Target, translation initiation factor IF-1 from unclassified Candidatus Peribacteria (possibly one domain of it): MAKDVIELIGIVEESFPNATFRIRILSPEAKDHELLCHLAGRMRVYRVHILPGDRVKVEMTPYDIQKGRITYRFRSDQKIEFADSPAS

Starting nanobody (VHH): QVQLVESGGGLVQAGGSLRLSCAASGYDSSIKVAGWFRQAPGKEREGVAAMDFEKGIALYADSVKGRFTISRDKGKNTVYLQMDSLKPEDTATYYCAANFEFSSTGRYEHWGQGTQVTVSS

Folding the sequences together gives this model.
Amino acid sequence: MAKDVIELIGIVEESFPNATFRIRILSPEAKDHELLCHLAGRMRVYRVHILPGDRVKVEMTPYDIQKGRITYRFRSDQKIEFADSPAS
Amino acid sequence: QVQLVESGGGLVQAGGSLRLSCAASGYDSSIKVAGWFRQAPGKEREGVAAMDFEKGIALYADSVKGRFTISRDKGKNTVYLQMDSLKPEDTATYYCAANFEFSSTGRYEHWGQGTQVTVSS
């Protein structure tokens, strides 16, 4: 069960109650896919604050495309590189 | 009212193939996201494959990757599961599920009644 985990990078589009968020995937594997994500337990313990526009790391299972878990928030000045990102 | 109807199940020998279909009827909107799930007797239901219809993105559980293929026919509002190299452990009732809009709960709102797949050794 837990071994089927995919890590992707996304951007927060919208906040919902109970620390849930609509995330749009930036990673090429699933670019522009949107899903509902919740904060991982450690992020809730450390009171990590998530706002629309933040870039985040998301874990999801390959068979539940509608839900994911936010495990990391990138700093606004942090560079994120994808292996096959097109040149801007 | 939306109904999802699975078909294509049956009895097959190990190593064989089946193709499941799930047609959405009674709804004017296109499927946004769909998934296949399965449940064997005495076990919890598990996800098998999922697809974002708009973006064409398909994801699979590790246990079926390389053997199963999810696909869609937008014109027929239908999702398919091609199952190749079937194993006895694939024996289960297979369910399709779908949403026609973004889910703010992350749950599927529409489910089929299931179709039986039995793989004999």

Residues are numbered sequentially along each chain, not by an antibody scheme. At the start, the binder's CDR2 lay against target A30, D32, H33, M60 and the P62–Q66 loop. CDR1 and CDR3 also met that loop, and CDR3 reached a strand surface around target F16 and L36. All structures and binding changes here were computed, and none was measured in the lab.

## Step 1: F102→I

F102→I in CDR3 was predicted to be very damaging. The phenylalanine had rested on target F16, R22 and E34–L36, and the variant could not be placed reliably. A branched side chain may have fitted that surface poorly.

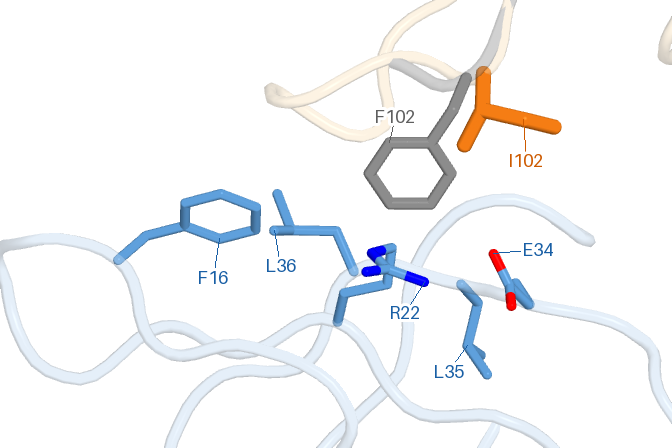
F102→I overlaid on the earlier pose by target F16, R22 and E34–L36, with the old side chain gray, the new one orange and target residues blue. These views use one predicted model apiece and draw its polar contacts as dashes; some don't hold up in repeat predictions, and the text doesn't count them.

## Step 2: F102→Q

F102→Q was predicted to be tolerated, though it was not kept. Glutamine held none of the ring's five target partners steadily, so that packing appeared dispensable. The contacts did not explain why it fared better than isoleucine.

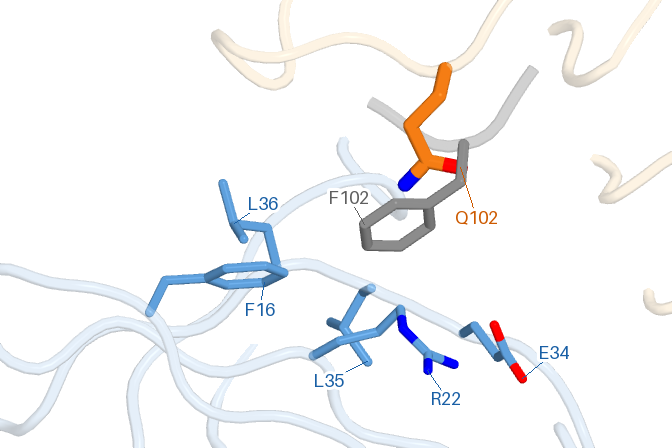
F102→Q beside target F16, R22 and E34–L36.

## Step 3: T105→D

With T105→D in CDR3, predicted affinity hardly moved, and threonine stayed. It had grazed target L36 and K67, while aspartate only grazed K67, forming no steady salt bridge despite their opposite charges.

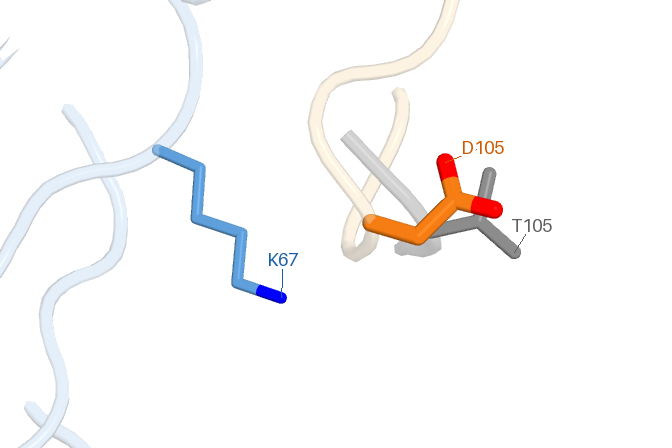
T105→D near target K67, with the old binder overlaid on the new pose.

## Step 4: Y108→E

Predicted affinity fell sharply with Y108→E in CDR3. The tyrosine had packed against target Q66, and no dependable complex emerged with glutamate. A flexible, charged side chain probably could not replace the ring's broad face.

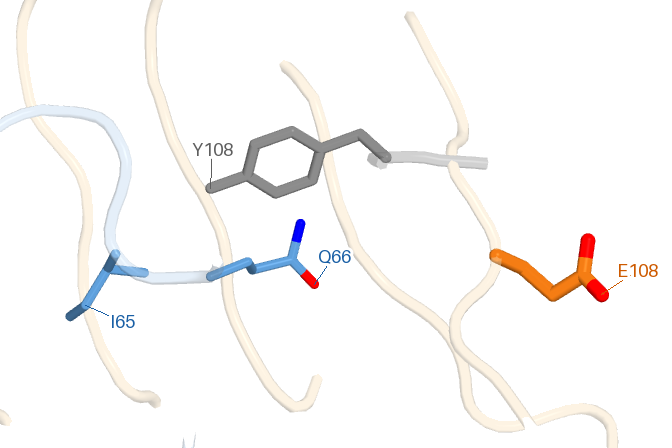
Y108→E overlaid on the earlier pose by target I65 and Q66.

## Step 5: F102→Q and Y108→H

F102→Q with Y108→H gave much weaker predicted binding and an uncertain pose. Since Q102 alone had been tolerated, suspicion fell on the smaller, more polar histidine facing target Q66, although the substitutions may have acted together.

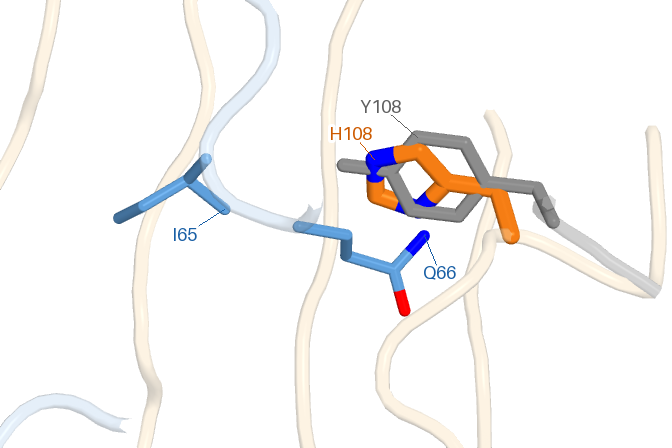
Y108→H overlaid on the earlier pose by target I65 and Q66.

## Step 6: I57→H and F102→E

Combining I57→H in CDR2 with F102→E was predicted to be severely damaging. Isoleucine had packed on target A30 and H33, and the variant had no clear pose. Added polarity there, or a negative charge near target E34, could have been responsible.

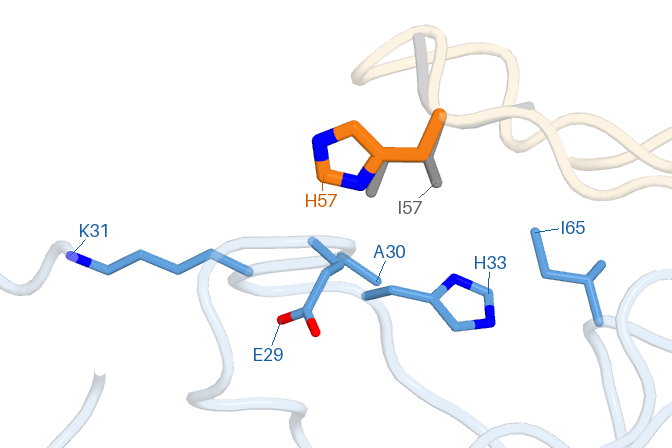
I57→H overlaid on the earlier pose by target E29–K31 and H33.

## Step 7: F102→Y and Y108→D

Predicted binding was far weaker with F102→Y and Y108→D, and placement was unreliable. Position 102 kept a ring, but the one against target Q66 gave way to an acid. This echoed step 4, though the new hydroxyl at 102 could not be cleared.

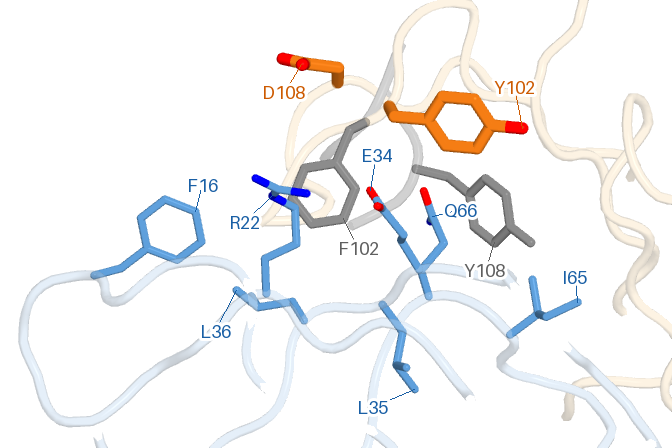
F102→Y and Y108→D overlaid on the earlier pose by target F16, L36 and Q66.

## Step 8: D52→Q and G106→I

D52→Q in CDR2 and G106→I in CDR3 lowered predicted affinity steeply, leaving no trustworthy pose. The aspartate had hydrogen-bonded to target H33, and the glycine had skimmed target L36, D64, Q66 and K67. Crowding at 106 was plausible, but was not tested separately here.

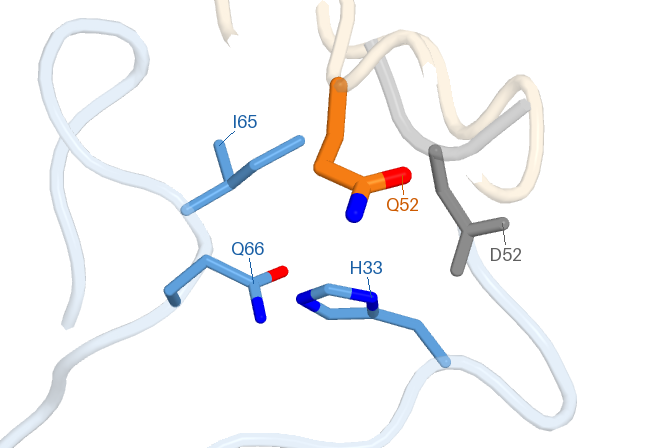
D52→Q near target H33, I65 and Q66.

## Step 9: G106→T

G106→T alone was predicted to be damaging, and the pose was again uncertain. Even a modest side chain may have lacked room beside target L36 and Q66, or CDR3 may have needed glycine's backbone freedom.

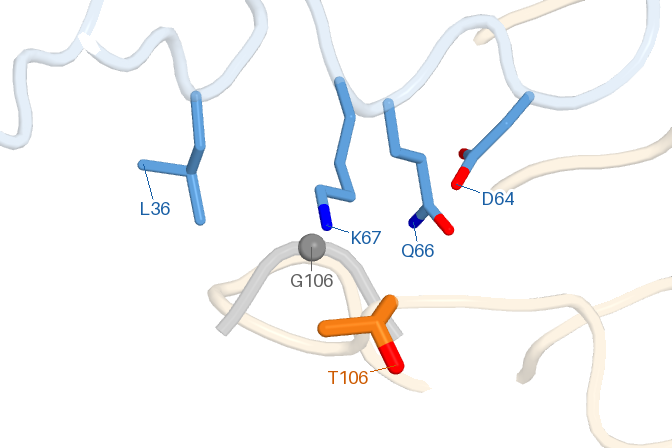
G106→T among target L36, D64, Q66 and K67.

## Step 10: D52→M and L59→F

Predicted affinity rose with D52→M and L59→F, both in CDR2, and this became the best design so far. Methionine gave up the hydrogen bond to target H33 but packed on H33 and A30, while binder I57 lost A30. Phenylalanine kept leucine's contacts with target M60, P62 and I65 and added I6. Fuller coverage of this nonpolar patch probably helped, though neither substitution could be credited alone.

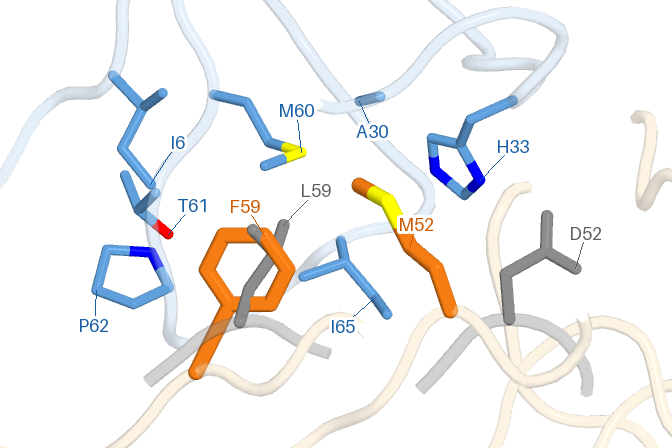
D52→M and L59→F against target I6, A30, H33, M60, P62 and I65.

## Step 11: V33→S and A50→D

V33→S in CDR1 with A50→D in CDR2 weakened predicted binding. Serine traded valine's packing on target I65 and Q66 for a hydrogen bond to Q66. Aspartate retained alanine's contact with target I65, added Y63 and hydrogen-bonded to the D64 backbone. The new bonds may not have repaid the cost of burying polar groups beside I65.

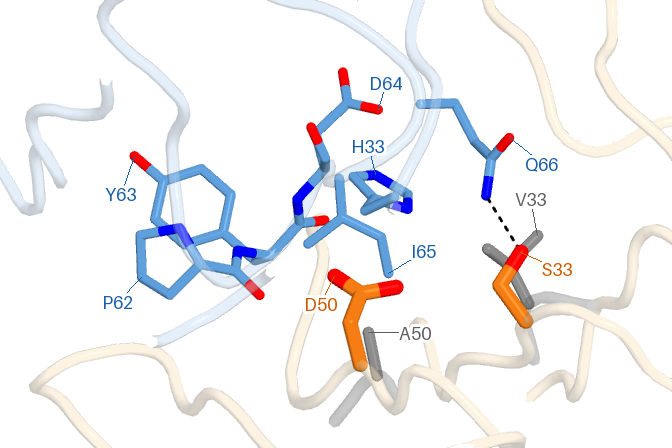
V33→S and A50→D along target Y63–Q66.

## Step 12: M51→E and F102→L

M51→E in CDR2 plus F102→L was predicted to be highly damaging, with no settled pose. Methionine had only brushed target I65, so a charge there may have disturbed the binder's own packing. Leucine's fit against target F16 and L36 was also in question.

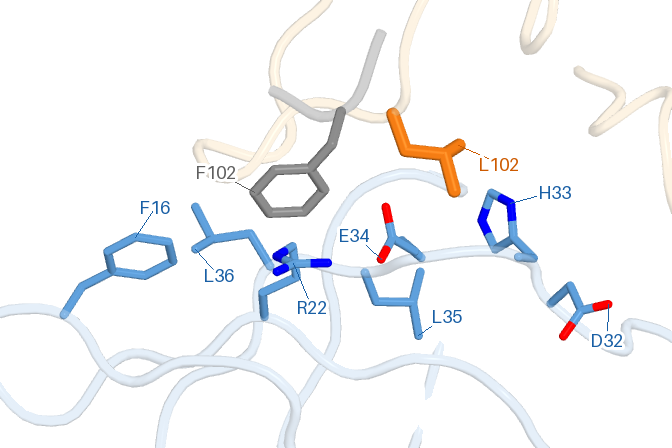
F102→L overlaid on the earlier pose by target F16, R22 and E34–L36.

## Step 13: S103→T and Y108→N

Predicted affinity dropped heavily with S103→T and Y108→N in CDR3. Threonine kept serine's faint contact with target L36 but not Q66, and asparagine only grazed Q66. Binder D62 gained a backbone hydrogen bond to target D4, to no evident benefit. Losing the tyrosine was the likelier cause, given step 4.

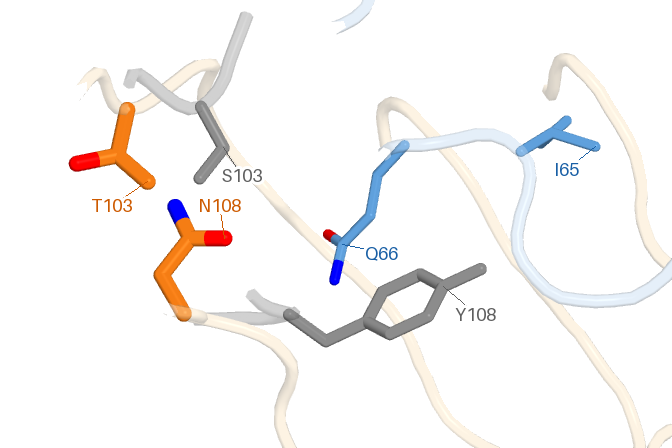
S103→T and Y108→N, with target I65 and Q66.

## Step 14: I57→L

I57→L was predicted to be advantageous and joined M52 and F59 in the best design so far. Leucine packed on target E29, which isoleucine had barely reached. Binder V33 gained target H33, K55 gained E29, and M52 exchanged A30 for I65, while framework A61 left target Y63. Moving the side chain's branch point outward apparently let the binder settle differently.

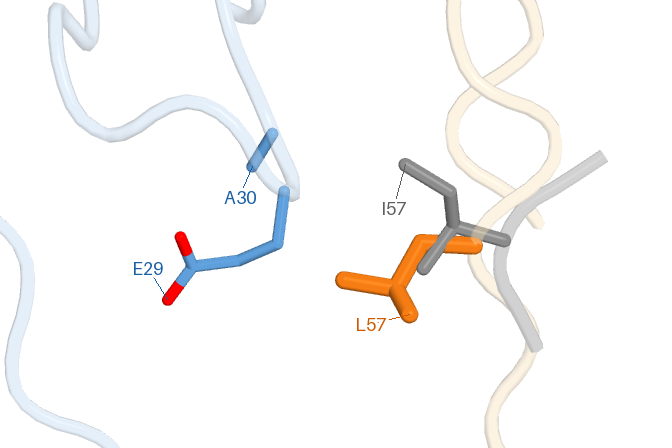
I57→L beside target E29 and A30.

## Step 15: L57→A and G106→Y

L57→A with G106→Y made predicted binding much weaker, and the binder's position became doubtful. Alanine was probably too short to reach target E29, while tyrosine put bulk where even threonine had been unfavorable. Either could have contributed.

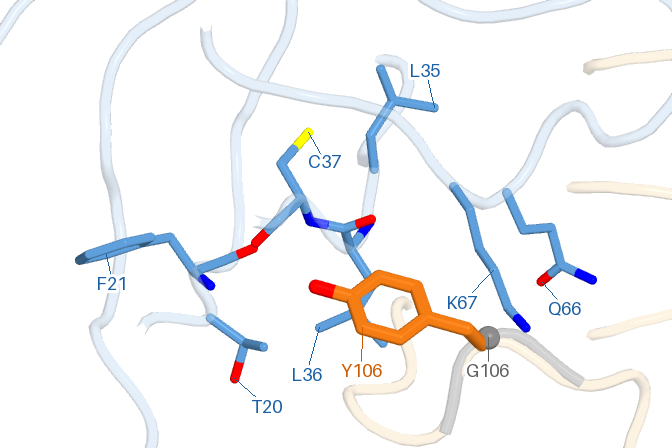
G106→Y overlaid on the earlier pose by target L35–C37, Q66 and K67.

## Step 16: M51→W and S104→P

A large fall in predicted affinity followed M51→W with S104→P in CDR3, and no convincing pose remained. The old residues had only brushed the target, methionine at I65 and serine at F16 and L36. Bulk in CDR2 or a stiffened CDR3 may have distorted the binding surface.

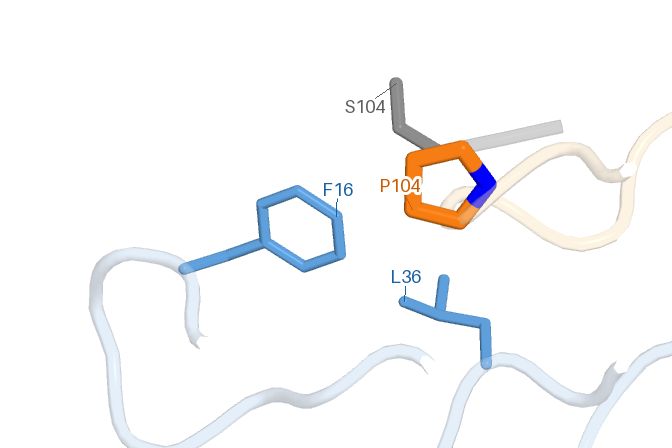
S104→P overlaid on the earlier pose by target F16 and L36.

## Step 17: M51→Y

M51→Y alone was predicted to be very damaging and could not be placed with confidence. Methionine's slight contact with target I65 did not explain this. As all three replacements had come in poor variants, M51 may have supported CDR2 from within.

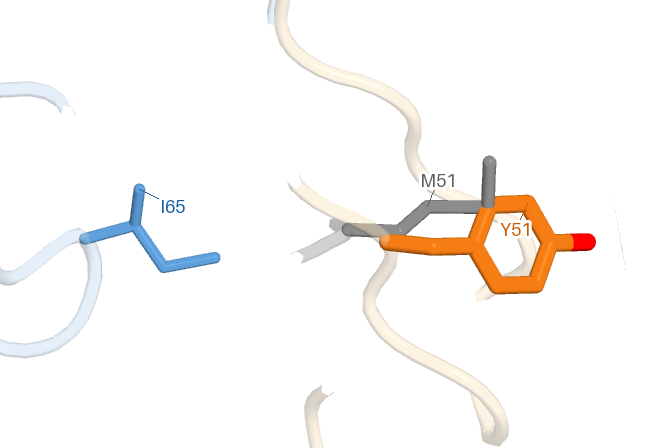
M51→Y near target I65.

## Step 18: F59→Y and N99→A

With F59→Y and N99→A in CDR3, predicted binding was far weaker. Tyrosine kept all four of phenylalanine's target partners, but alanine lost asparagine's hydrogen bond to target Q66. Binder M52 regained target A30, while K55 lost it and V33 lost H33. The missing bond was a likely cause, though a hydroxyl in the nonpolar patch may also have hurt.

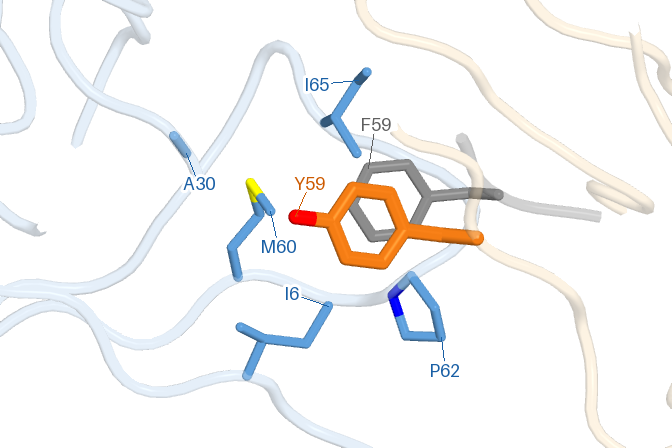
F59→Y against target I6, M60, P62 and I65.

## What the target wants

The best design overall came from step 14 and carried D52→M, I57→L and L59→F. It had a confidently modelled interface and far stronger predicted binding than the start.

Final sequence: QVQLVESGGGLVQAGGSLRLSCAASGYDSSIKVAGWFRQAPGKEREGVAAMMFEKGLAFYADSVKGRFTISRDKGKNTVYLQMDSLKPEDTATYYCAANFEFSSTGRYEHWGQGTQVTVSS

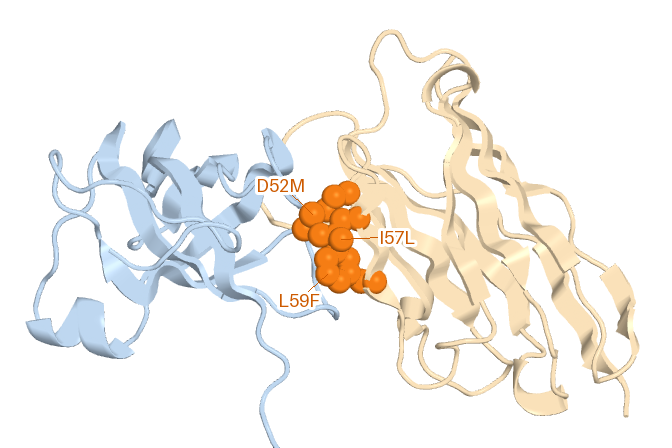
The final complex, with the target pale blue, the binder pale orange and the changed side chains as orange spheres.

The predictions favored nonpolar CDR2 side chains: M52 and F59, tested as a pair, over target I6, H33, M60, P62 and I65, and L57 against target E29. They also favored small nonpolar residues at binder 33 and 50 beside target I65. Around target Q66, they favored keeping the binder's Y108 ring and, less certainly, the N99 hydrogen bond. Binder F102 covered the target's F16–L36 strand surface, yet glutamine was tolerated there while isoleucine was not.

The predictions argued against replacing Y108, adding a side chain at G106, changing M51, or making 33 and 50 polar together. Sparse target contact, as at binder 51 and 106, did not mean that a position was free to change.